Scientist: The target is a bacterial DNA-binding protein of the MmcQ/YjbR family. Its sequence is MAKPPQHAHATTLKKLKAFGLSLPGTTPKAPWPGHDDVAVNNKTFVYLSLHDDGALHVSAKLPVTGKAVLEAYPTAKPTGYGLGKSGWVSLSFASDEPVVLDTVMRWMMESYRAQAPKKLLKALEDEQPWVKAGELPDGKRR

The starting design is a 69-residue minibinder: GPDIYNPDLPLYQRLVRKYVDEYRRTGDEAALLAKLRKDLKKNLPDLSDQVIDARADFVVQMIEAELAQ

Co-folded model of the target and the binder:
């Protein structure tokens, strides 16, 4: 049974925000109403919002995969406000469009690596070998 | 967010123009953030400190994107 449009991706958004906040050095940010953004060392690495039409909007800094994402996803665009110039990509997922959680989490991980201080990344890589391989933590996928 | 019309966009664009050349020269993000917070508080006095900080970070992202060219 389909969820109402405004809440269709609410569970997905909660999981994505929880994943972001599980990473070392992260804090929530909400510069605008409806945003559930996450920052590392006070620098935002993912903009997350659920719009009134039920669409889930995700913006992440993708210096590695951004070009491929822009080519593969019809709704993918360089992020507005000029942010696309530095590799930020924005996507929307309509209320009736499935979201592959692991895919978005991999984008969030790429963005986290782009924005996090190098010392923090090194500590994470030393403790969690899957980070260096570009993988997701096993426990975070659940 | 970044993909929604924001009525404060002209303010952000003005702040980008104001600080981009200095930041290109110095690379001093902490100094830039301090100046942005002060200007944002002056122009948006009804917003909480937490929201002002988040918007300052957003303007830093705009400045960094401008310099990425």
């Amino acid at each position: 049974m389909a969820k109402p449009p405004q809440h269709a991706h609410a569970t997905t958004l909660k999981k994505l925000k929880a994943f972001g906040l599980s990473l070392p050095g992260t804090t929530p940010k909400a510069p605008w109403p409806g945003h559930d953004d996450v920052a590392v060392n006070n620098k935002t690495f993912v903009y997350l919002s659920l719009h009134d039409d039920g669409a889930l909007h995700v913006s992440a800094k993708l210096p590695v995969t951004g070009k491929a994402v822009l080519e593969a996803y019809p709704t993918a665009k360089p992020t507005g406000y000029g942010l696309g110039k530095s590799g930020w990509v924005s996507l929307s997922f309509a209320s009736d469009e499935p979201v592959v959680l692991d895919t978005v989490m991999r984008w969030m991980m790429e963005s986290y690596r782009a924005q996090a201080p190098k010392k923090l990344l090194k500590a994470l890589e030393d403790e969690q070998p899957w980070v260096k391989a570009g993988e997701l933590p096993d426990g975070k996928r659940r | 967010g970044p993909d929604i019309y924001n009525p404060d966009l002209p303010l952000y664009q003005r702040l980008v123009r104001k600080y981009v050349d200095e930041y290109r020269r110095t690379g001093d993000e902490a100094a830039l953030l301090a100046k942005l917070r002060k200007d944002l508080k002056k122009n948006l006095p009804d917003l909480s400190d937490q929201v002002i900080d988040a918007r300052a970070d957003f303007v830093v992202q705009m400045i960094e994107a401008e310099l990425a060219q």

Where does it sit?

Colleague: Its N-terminal loop and its first and third helices meet a target surface that includes Pro31, Trp32, Tyr47, Tyr81 and Leu83, along with Lys29, Lys43 and Lys85. All structures and binding changes here come from a computational model, not from measurement.

Scientist: The starting design is our first reference. Binder Phe58, in helix 3, rests against target Trp32, Tyr47, Tyr81 and Leu83. Does Phe58 to Tyr give the target a stronger partner?

Colleague: No, a weaker one is predicted, so Phe58 stays. Tyrosine keeps the same neighbours, but binder Gly1 and Asn6 each lose a contact with target Tyr81. The added hydroxyl may be poorly accommodated among these largely nonpolar groups.

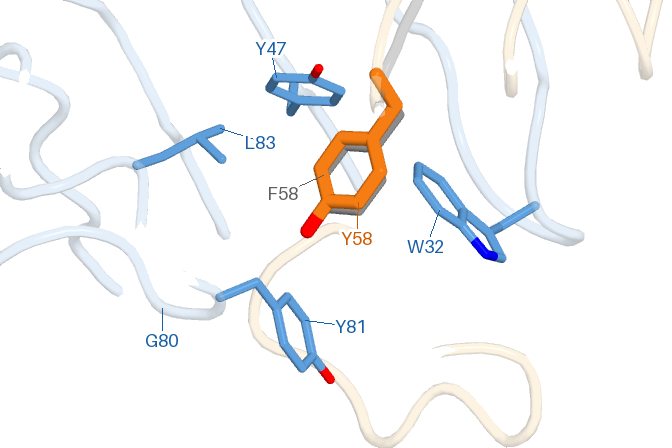
Phe58 to Tyr, with the old side chain gray, the new one orange, and target Trp32, Tyr47, Tyr81 and Leu83 blue. The close-ups each come from a single predicted structure, whose polar contacts are dashed; the text goes by what most predictions agree on, which may be fewer bonds.

Scientist: Tyr5, in the binder's loop, only grazes target Tyr81. What's the likely effect of Tyr5 to Pro?

Colleague: Likely no real change, and the reference stands. Proline makes the same glancing contact, which suggests the tyrosine ring contributes little.

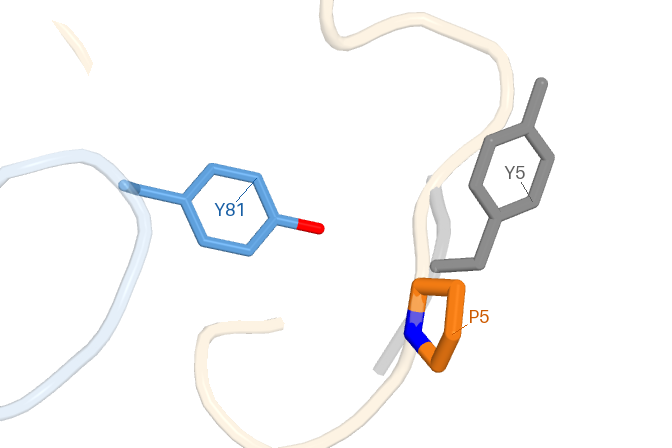
Tyr5 to Pro beside target Tyr81.

Scientist: Binder Arg55, in helix 3, hydrogen-bonds to the backbone of target Pro31 and lies against Trp32. Does Arg55 to Ala weaken or strengthen the association?

Colleague: It is predicted to weaken it greatly, so Arg55 stays. No reliable bound arrangement emerges. Alanine can neither donate that hydrogen bond nor cover much of the tryptophan, so an anchor is probably lost.

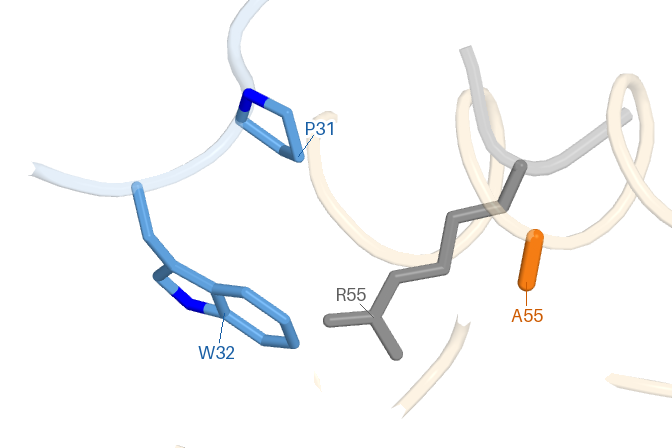
Arg55 to Ala with target Pro31 and Trp32.

Scientist: Binder Asp3, in the loop, brushes target Tyr81, while Met62, in helix 3, contacts target Tyr81 and Leu83. Do Asp3 to Asn and Met62 to Leu make a stronger partner?

Colleague: No, a weaker one in the model, and neither is kept. Asn3 gains contact with target Trp32 and a backbone hydrogen bond to Tyr81, and Leu62 keeps methionine's partners. However, other contacts disappear, including binder Phe58 with target Leu83 and binder Gln61 with target Thr44. Those losses may outweigh the gains, and either substitution could be responsible.

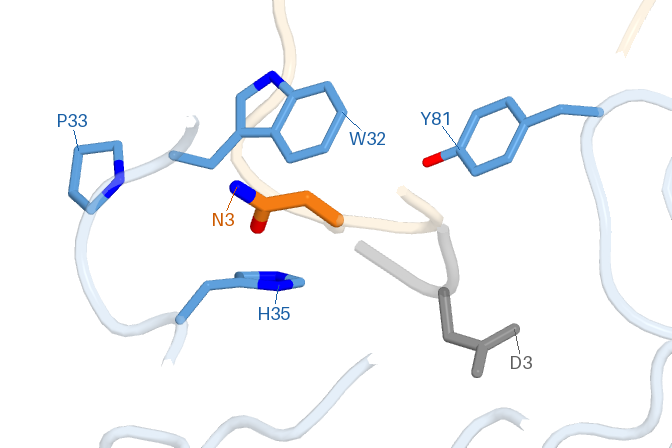
Asp3 to Asn near target Trp32 and Tyr81, with the old binder overlaid on the new pose.

Scientist: In the binder's loop, Pro2 touches target Tyr47, Thr79 and Tyr81. Binder Asn6 touches target Trp32 and Tyr81, with a backbone hydrogen bond to the latter. What's the likely effect of Pro2 to Ser with Asn6 to Pro?

Colleague: Likely little difference, so the reference is unchanged. Ser2 only skims target Pro33 and His51, Pro6 rests on target Tyr81, and binder Asp57 loses its salt bridge to target Lys29. The contacts don't explain why predicted binding holds up.

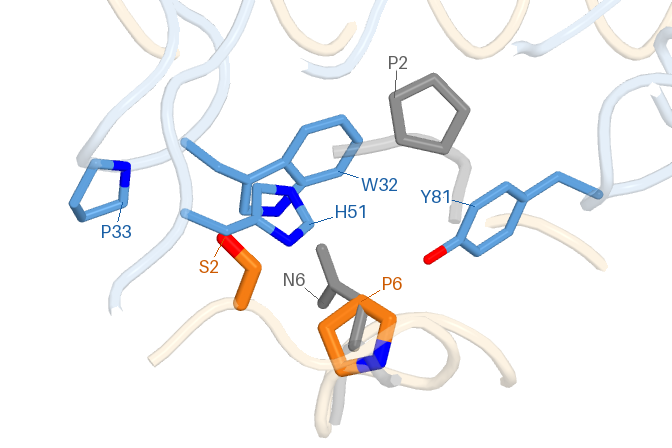
Pro2 to Ser and Asn6 to Pro near target Trp32, Pro33, His51 and Tyr81, with the old binder overlaid on the new pose.

Scientist: Binder Leu9, in helix 1, and Met62 both touch target Tyr81, and Met62 also meets target Leu83. Does Leu9 to Ser with Met62 to Lys weaken or strengthen the association?

Colleague: It weakens it sharply in the prediction, leaving no dependable placement, and both are dropped. Putting polar or charged groups against this hydrophobic patch is probably costly, though the two effects can't be separated.

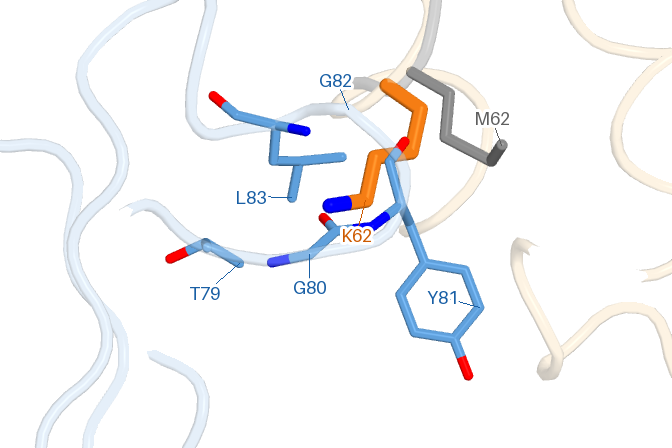
Met62 to Lys near target Tyr81 and Leu83, with the variant overlaid on the earlier design's pose.

Scientist: Back to binder Asn6, against target Trp32 and Tyr81. Does Asn6 to Tyr make a stronger partner than the reference?

Colleague: No, a weaker one is expected, and it isn't kept. Tyr6 retains the backbone hydrogen bond but loses the packing. Binder Pro2 and Tyr5 gain contacts, while Gly1 and Gln61 lose hydrogen bonds. The bulky ring may force the loop to rearrange.

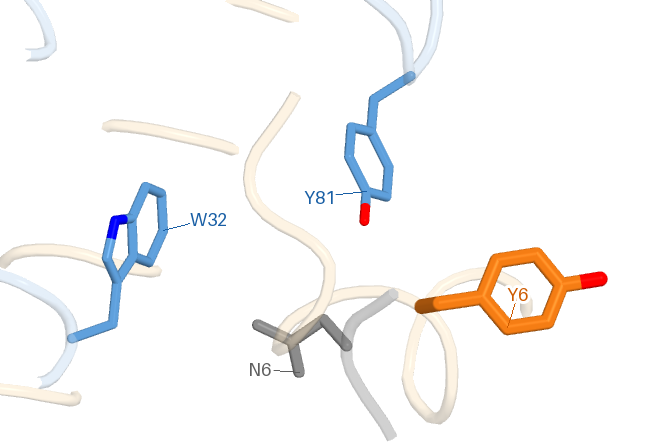
Asn6 to Tyr with target Trp32 and Tyr81.

Scientist: In binder helix 3, Asp53 has no steady contact, while Phe58 sits among the target's aromatic rings. What's the likely effect of Asp53 to Tyr with Phe58 to Tyr?

Colleague: Likely a large loss in binding, so neither is adopted. The complex can't be modelled with confidence. Tyr58 alone is less damaging, which suggests that Tyr53 adds to the harm.

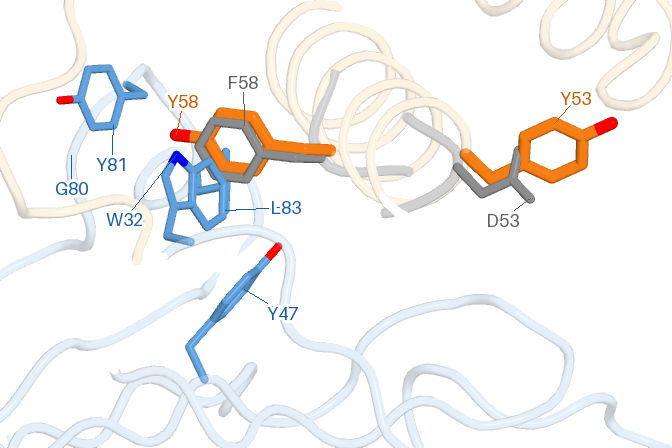
Phe58 to Tyr and Asp53 to Tyr, with target Trp32, Tyr47, Tyr81 and Leu83.

Scientist: Binder Tyr5 grazes target Tyr81, and binder Asn6 contacts both that ring and target Trp32. Does Tyr5 to Pro with Asn6 to Pro weaken or strengthen the association?

Colleague: It is predicted to strengthen it greatly, and this variant becomes the reference. Pro5 remains peripheral, while Pro6 lies against both rings. Binder Pro7 now reaches target Trp32, binder Asp53 forms a salt bridge with target Lys29, and binder Arg55 presses on target Pro31. Binder Gly1 and Met62 lose contacts with target Tyr81.

Consecutive prolines may stiffen the loop in a shape that fits. Since Pro5 alone changes little, Pro6 seems necessary, though it may need its neighbour.

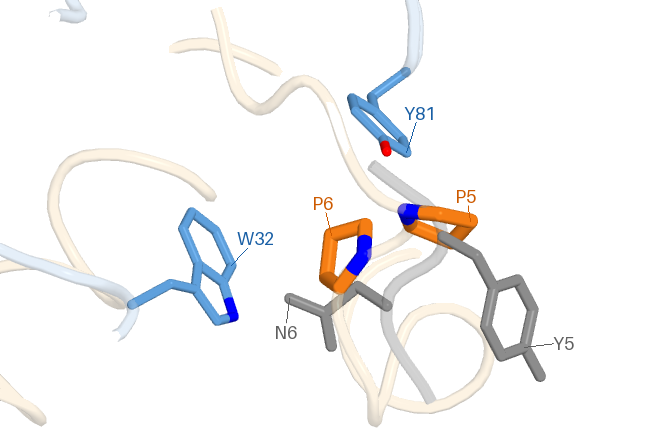
Tyr5 to Pro and Asn6 to Pro with target Trp32 and Tyr81.

Scientist: In this reference, binder Ala54, in helix 3, sits against target Lys29 and Pro31. Does Ala54 to Asp give the target a stronger partner?

Colleague: No, the model gives a weaker one, so Ala54 stays. Aspartate adds a salt bridge to target Lys29 and a hydrogen bond to the Ala30 backbone. Yet binder Asp3 loses its hold on target His57, and binder Pro6 leaves target Trp32. Making room for a larger side chain may shift the binder at the loop's expense.

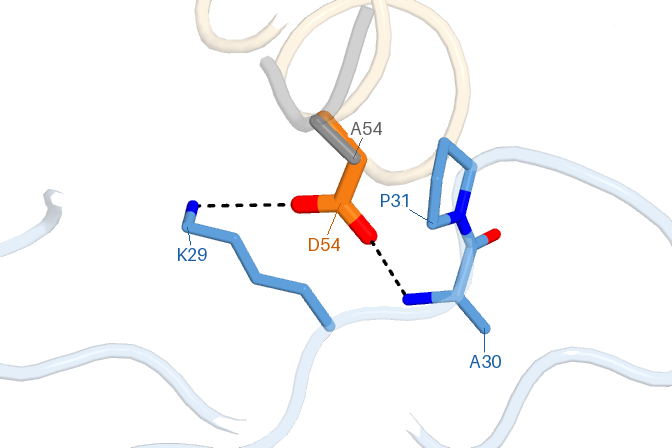
Ala54 to Asp with target Lys29, Ala30 and Pro31.

Scientist: Binder Pro2 contacts target Tyr47 and Tyr81, and binder Pro6 contacts target Trp32 and Tyr81. What's the likely effect of Pro2 to Asn with Pro6 to Ser?

Colleague: Likely a large loss, so both prolines stay. Asn2 has no lasting contact, and Ser6 hardly reaches target Tyr81. Binder Ile4 and Pro5 move onto target Trp32 as binder Pro7 and Tyr12 leave it. The pair of substitutions probably costs both packing and rigidity.

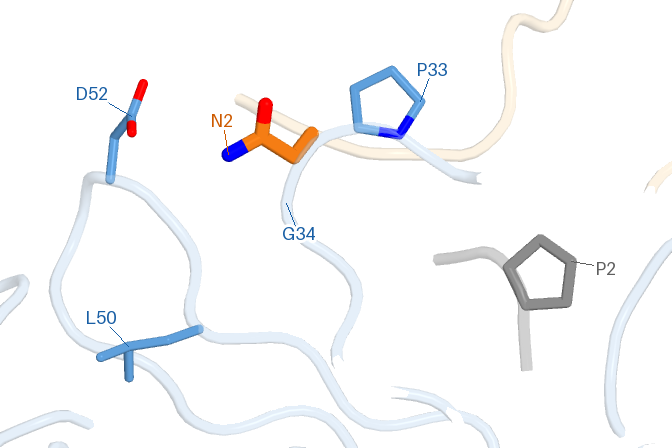
Pro2 to Asn near target Pro33, Gly34, Leu50 and Asp52, with the old binder overlaid on the new pose.

Scientist: Binder Ala54 adjoins target Lys29 and Pro31, and the binder's terminal Gln69 touches target Lys85. Does Ala54 to Val with Gln69 to Met weaken or strengthen the association?

Colleague: It is expected to weaken it severely, and neither is kept. No trustworthy pose results. Branched valine may crowd the target and suits a helix less well than alanine, but Met69 could contribute too.

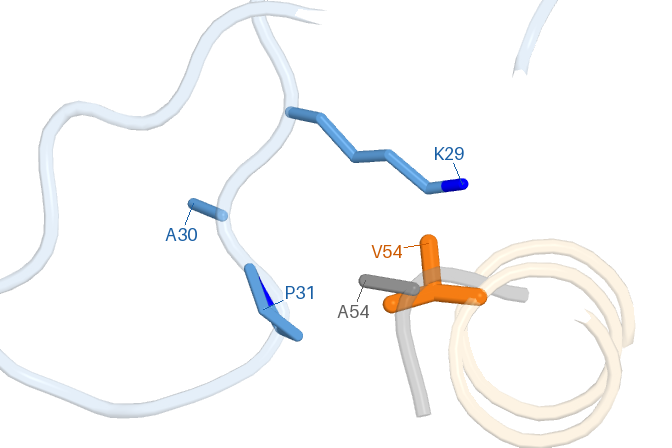
Ala54 to Val with target Lys29, Ala30 and Pro31.

Scientist: Binder Gln61, in helix 3, hydrogen-bonds to target Gln115 and the Thr44 backbone, and touches Leu83 and Trp88. Does Gln61 to Asp make a stronger partner?

Colleague: No, a much weaker one is predicted, and the reference stands. Asp61 trades all those contacts for a hydrogen bond to target Tyr47, and binder Asp3 and Ile4 lose hydrogen bonds too. A negative charge may be hard to accommodate beside those nonpolar side chains.

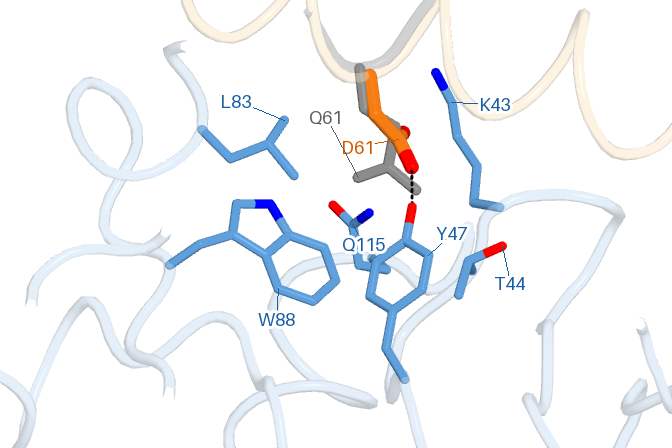
Gln61 to Asp with target Thr44, Tyr47, Leu83, Trp88 and Gln115.

Scientist: Binder Gly1 skims target His35 and Tyr47, while binder Ala54 meets target Lys29 and Pro31. What's the likely effect of Gly1 to Ala with Ala54 to Leu?

Colleague: Likely a steep loss, so both are dropped. Ala1 makes a backbone hydrogen bond to target Ser59, and Leu54 exchanges target Pro31 for Trp32. Binder Asp3 and Pro6 lose the same contacts as with Asp54. That hints at crowding at position 54, although leucine's effect isn't isolated.

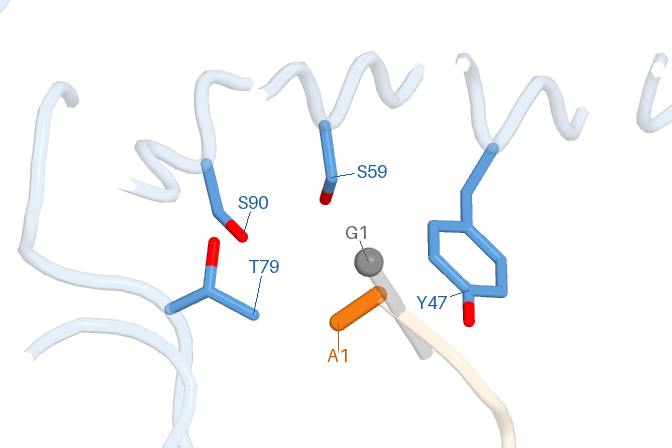
Gly1 to Ala with target Tyr47, Ser59, Thr79 and Ser90.

Scientist: Binder Gly1 makes only light contact, whereas Pro6 rests on target Trp32 and Tyr81. Does Gly1 to Tyr with Pro6 to Phe weaken or strengthen the association?

Colleague: It weakens it in the model, so the reference remains. Neither new ring finds a steady partner. Binder Pro2 leaves target Tyr47 and binder Pro7 leaves target Trp32, although binder Ile4 gains packing. The loop probably adopts a less suitable shape.

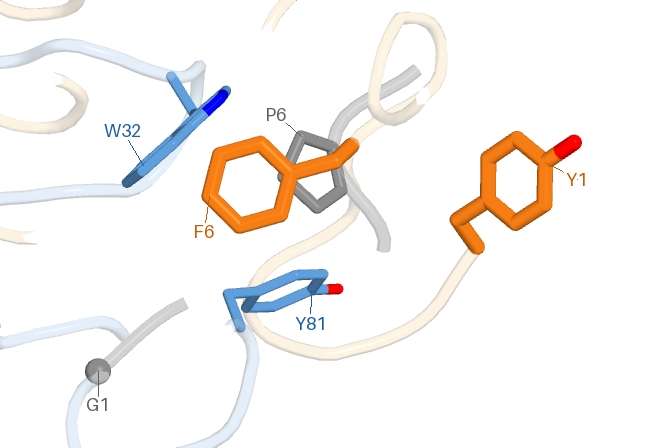
Gly1 to Tyr and Pro6 to Phe with target Trp32 and Tyr81, the old binder overlaid on the new pose.

Scientist: Binder Asp53 pairs with target Lys29, and binder Phe58 contacts target Trp32, Tyr47, Tyr81 and Leu83. Do Asp53 to Ala and Phe58 to Leu make a stronger partner?

Colleague: No, a far weaker one is computed, and neither is adopted. The salt bridge goes, and Leu58 reaches only target Trp32 and Tyr47. Lost charge pairing and poorer filling of the hydrophobic patch could both matter.

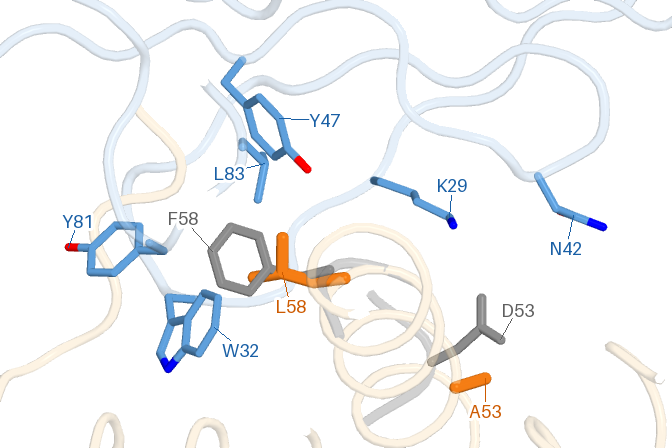
Asp53 to Ala and Phe58 to Leu with target Lys29, Trp32, Tyr47, Tyr81 and Leu83.

Scientist: Binder Gln61 links target Thr44 and Gln115 while lying against Leu83 and Trp88. What's the likely effect of Gln61 to Asn?

Colleague: Likely a gain in binding, making this the new reference. Asn61 hydrogen-bonds to target Tyr47 and Gln115 and keeps the packing, while binder Asp57 settles against target Thr44. The shorter amide may allow a closer fit. Aspartate is similar in size yet fares far worse, so being neutral and able to donate hydrogen bonds probably matters.

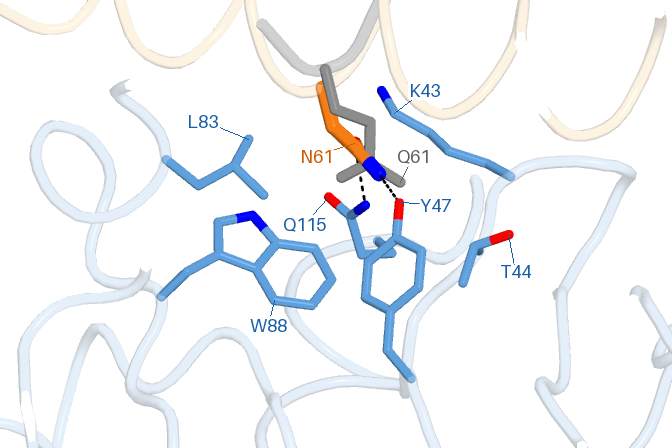
Gln61 to Asn with target Thr44, Tyr47, Leu83, Trp88 and Gln115.

Scientist: Which design is best overall?

Colleague: The one carrying Tyr5 to Pro, Asn6 to Pro and Gln61 to Asn. Its interface is modelled confidently, and it is predicted to bind far better than the start. Its sequence is GPDIPPPDLPLYQRLVRKYVDEYRRTGDEAALLAKLRKDLKKNLPDLSDQVIDARADFVVNMIEAELAQ

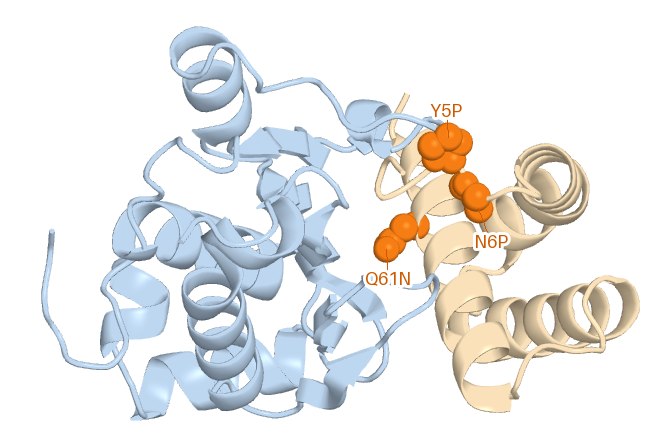
The final complex, with the target pale blue, the binder pale orange and side chains that differ from the start as orange spheres.

Scientist: What does this target want from a binder?

Colleague: The predictions favor a helix 3 with Arg55 against target Pro31 and Trp32, Phe58 in the aromatic patch, a small alanine at 54 and a short, neutral amide at 61. Hydrophobic binder residues Leu9 and Met62 cover target Tyr81. Around them, binder Asp53 and Asp57 pair with target Lys29, binder Glu29 and Glu64 with target Lys43, and binder Glu66 with target Lys85, though no variant isolates these salt bridges. The favored loop is proline-rich, with Pro6 on target Trp32.

The predictions argue against a hydroxyl on the ring at 58, trimming Arg55 to alanine and a negative charge at 61. Partly or wholly from paired substitutions, they also disfavor larger residues at 54, aromatic rings at 6, and polar residues at 9 and 62 together. A new local contact is not expected to help if it unseats the rest of the interface.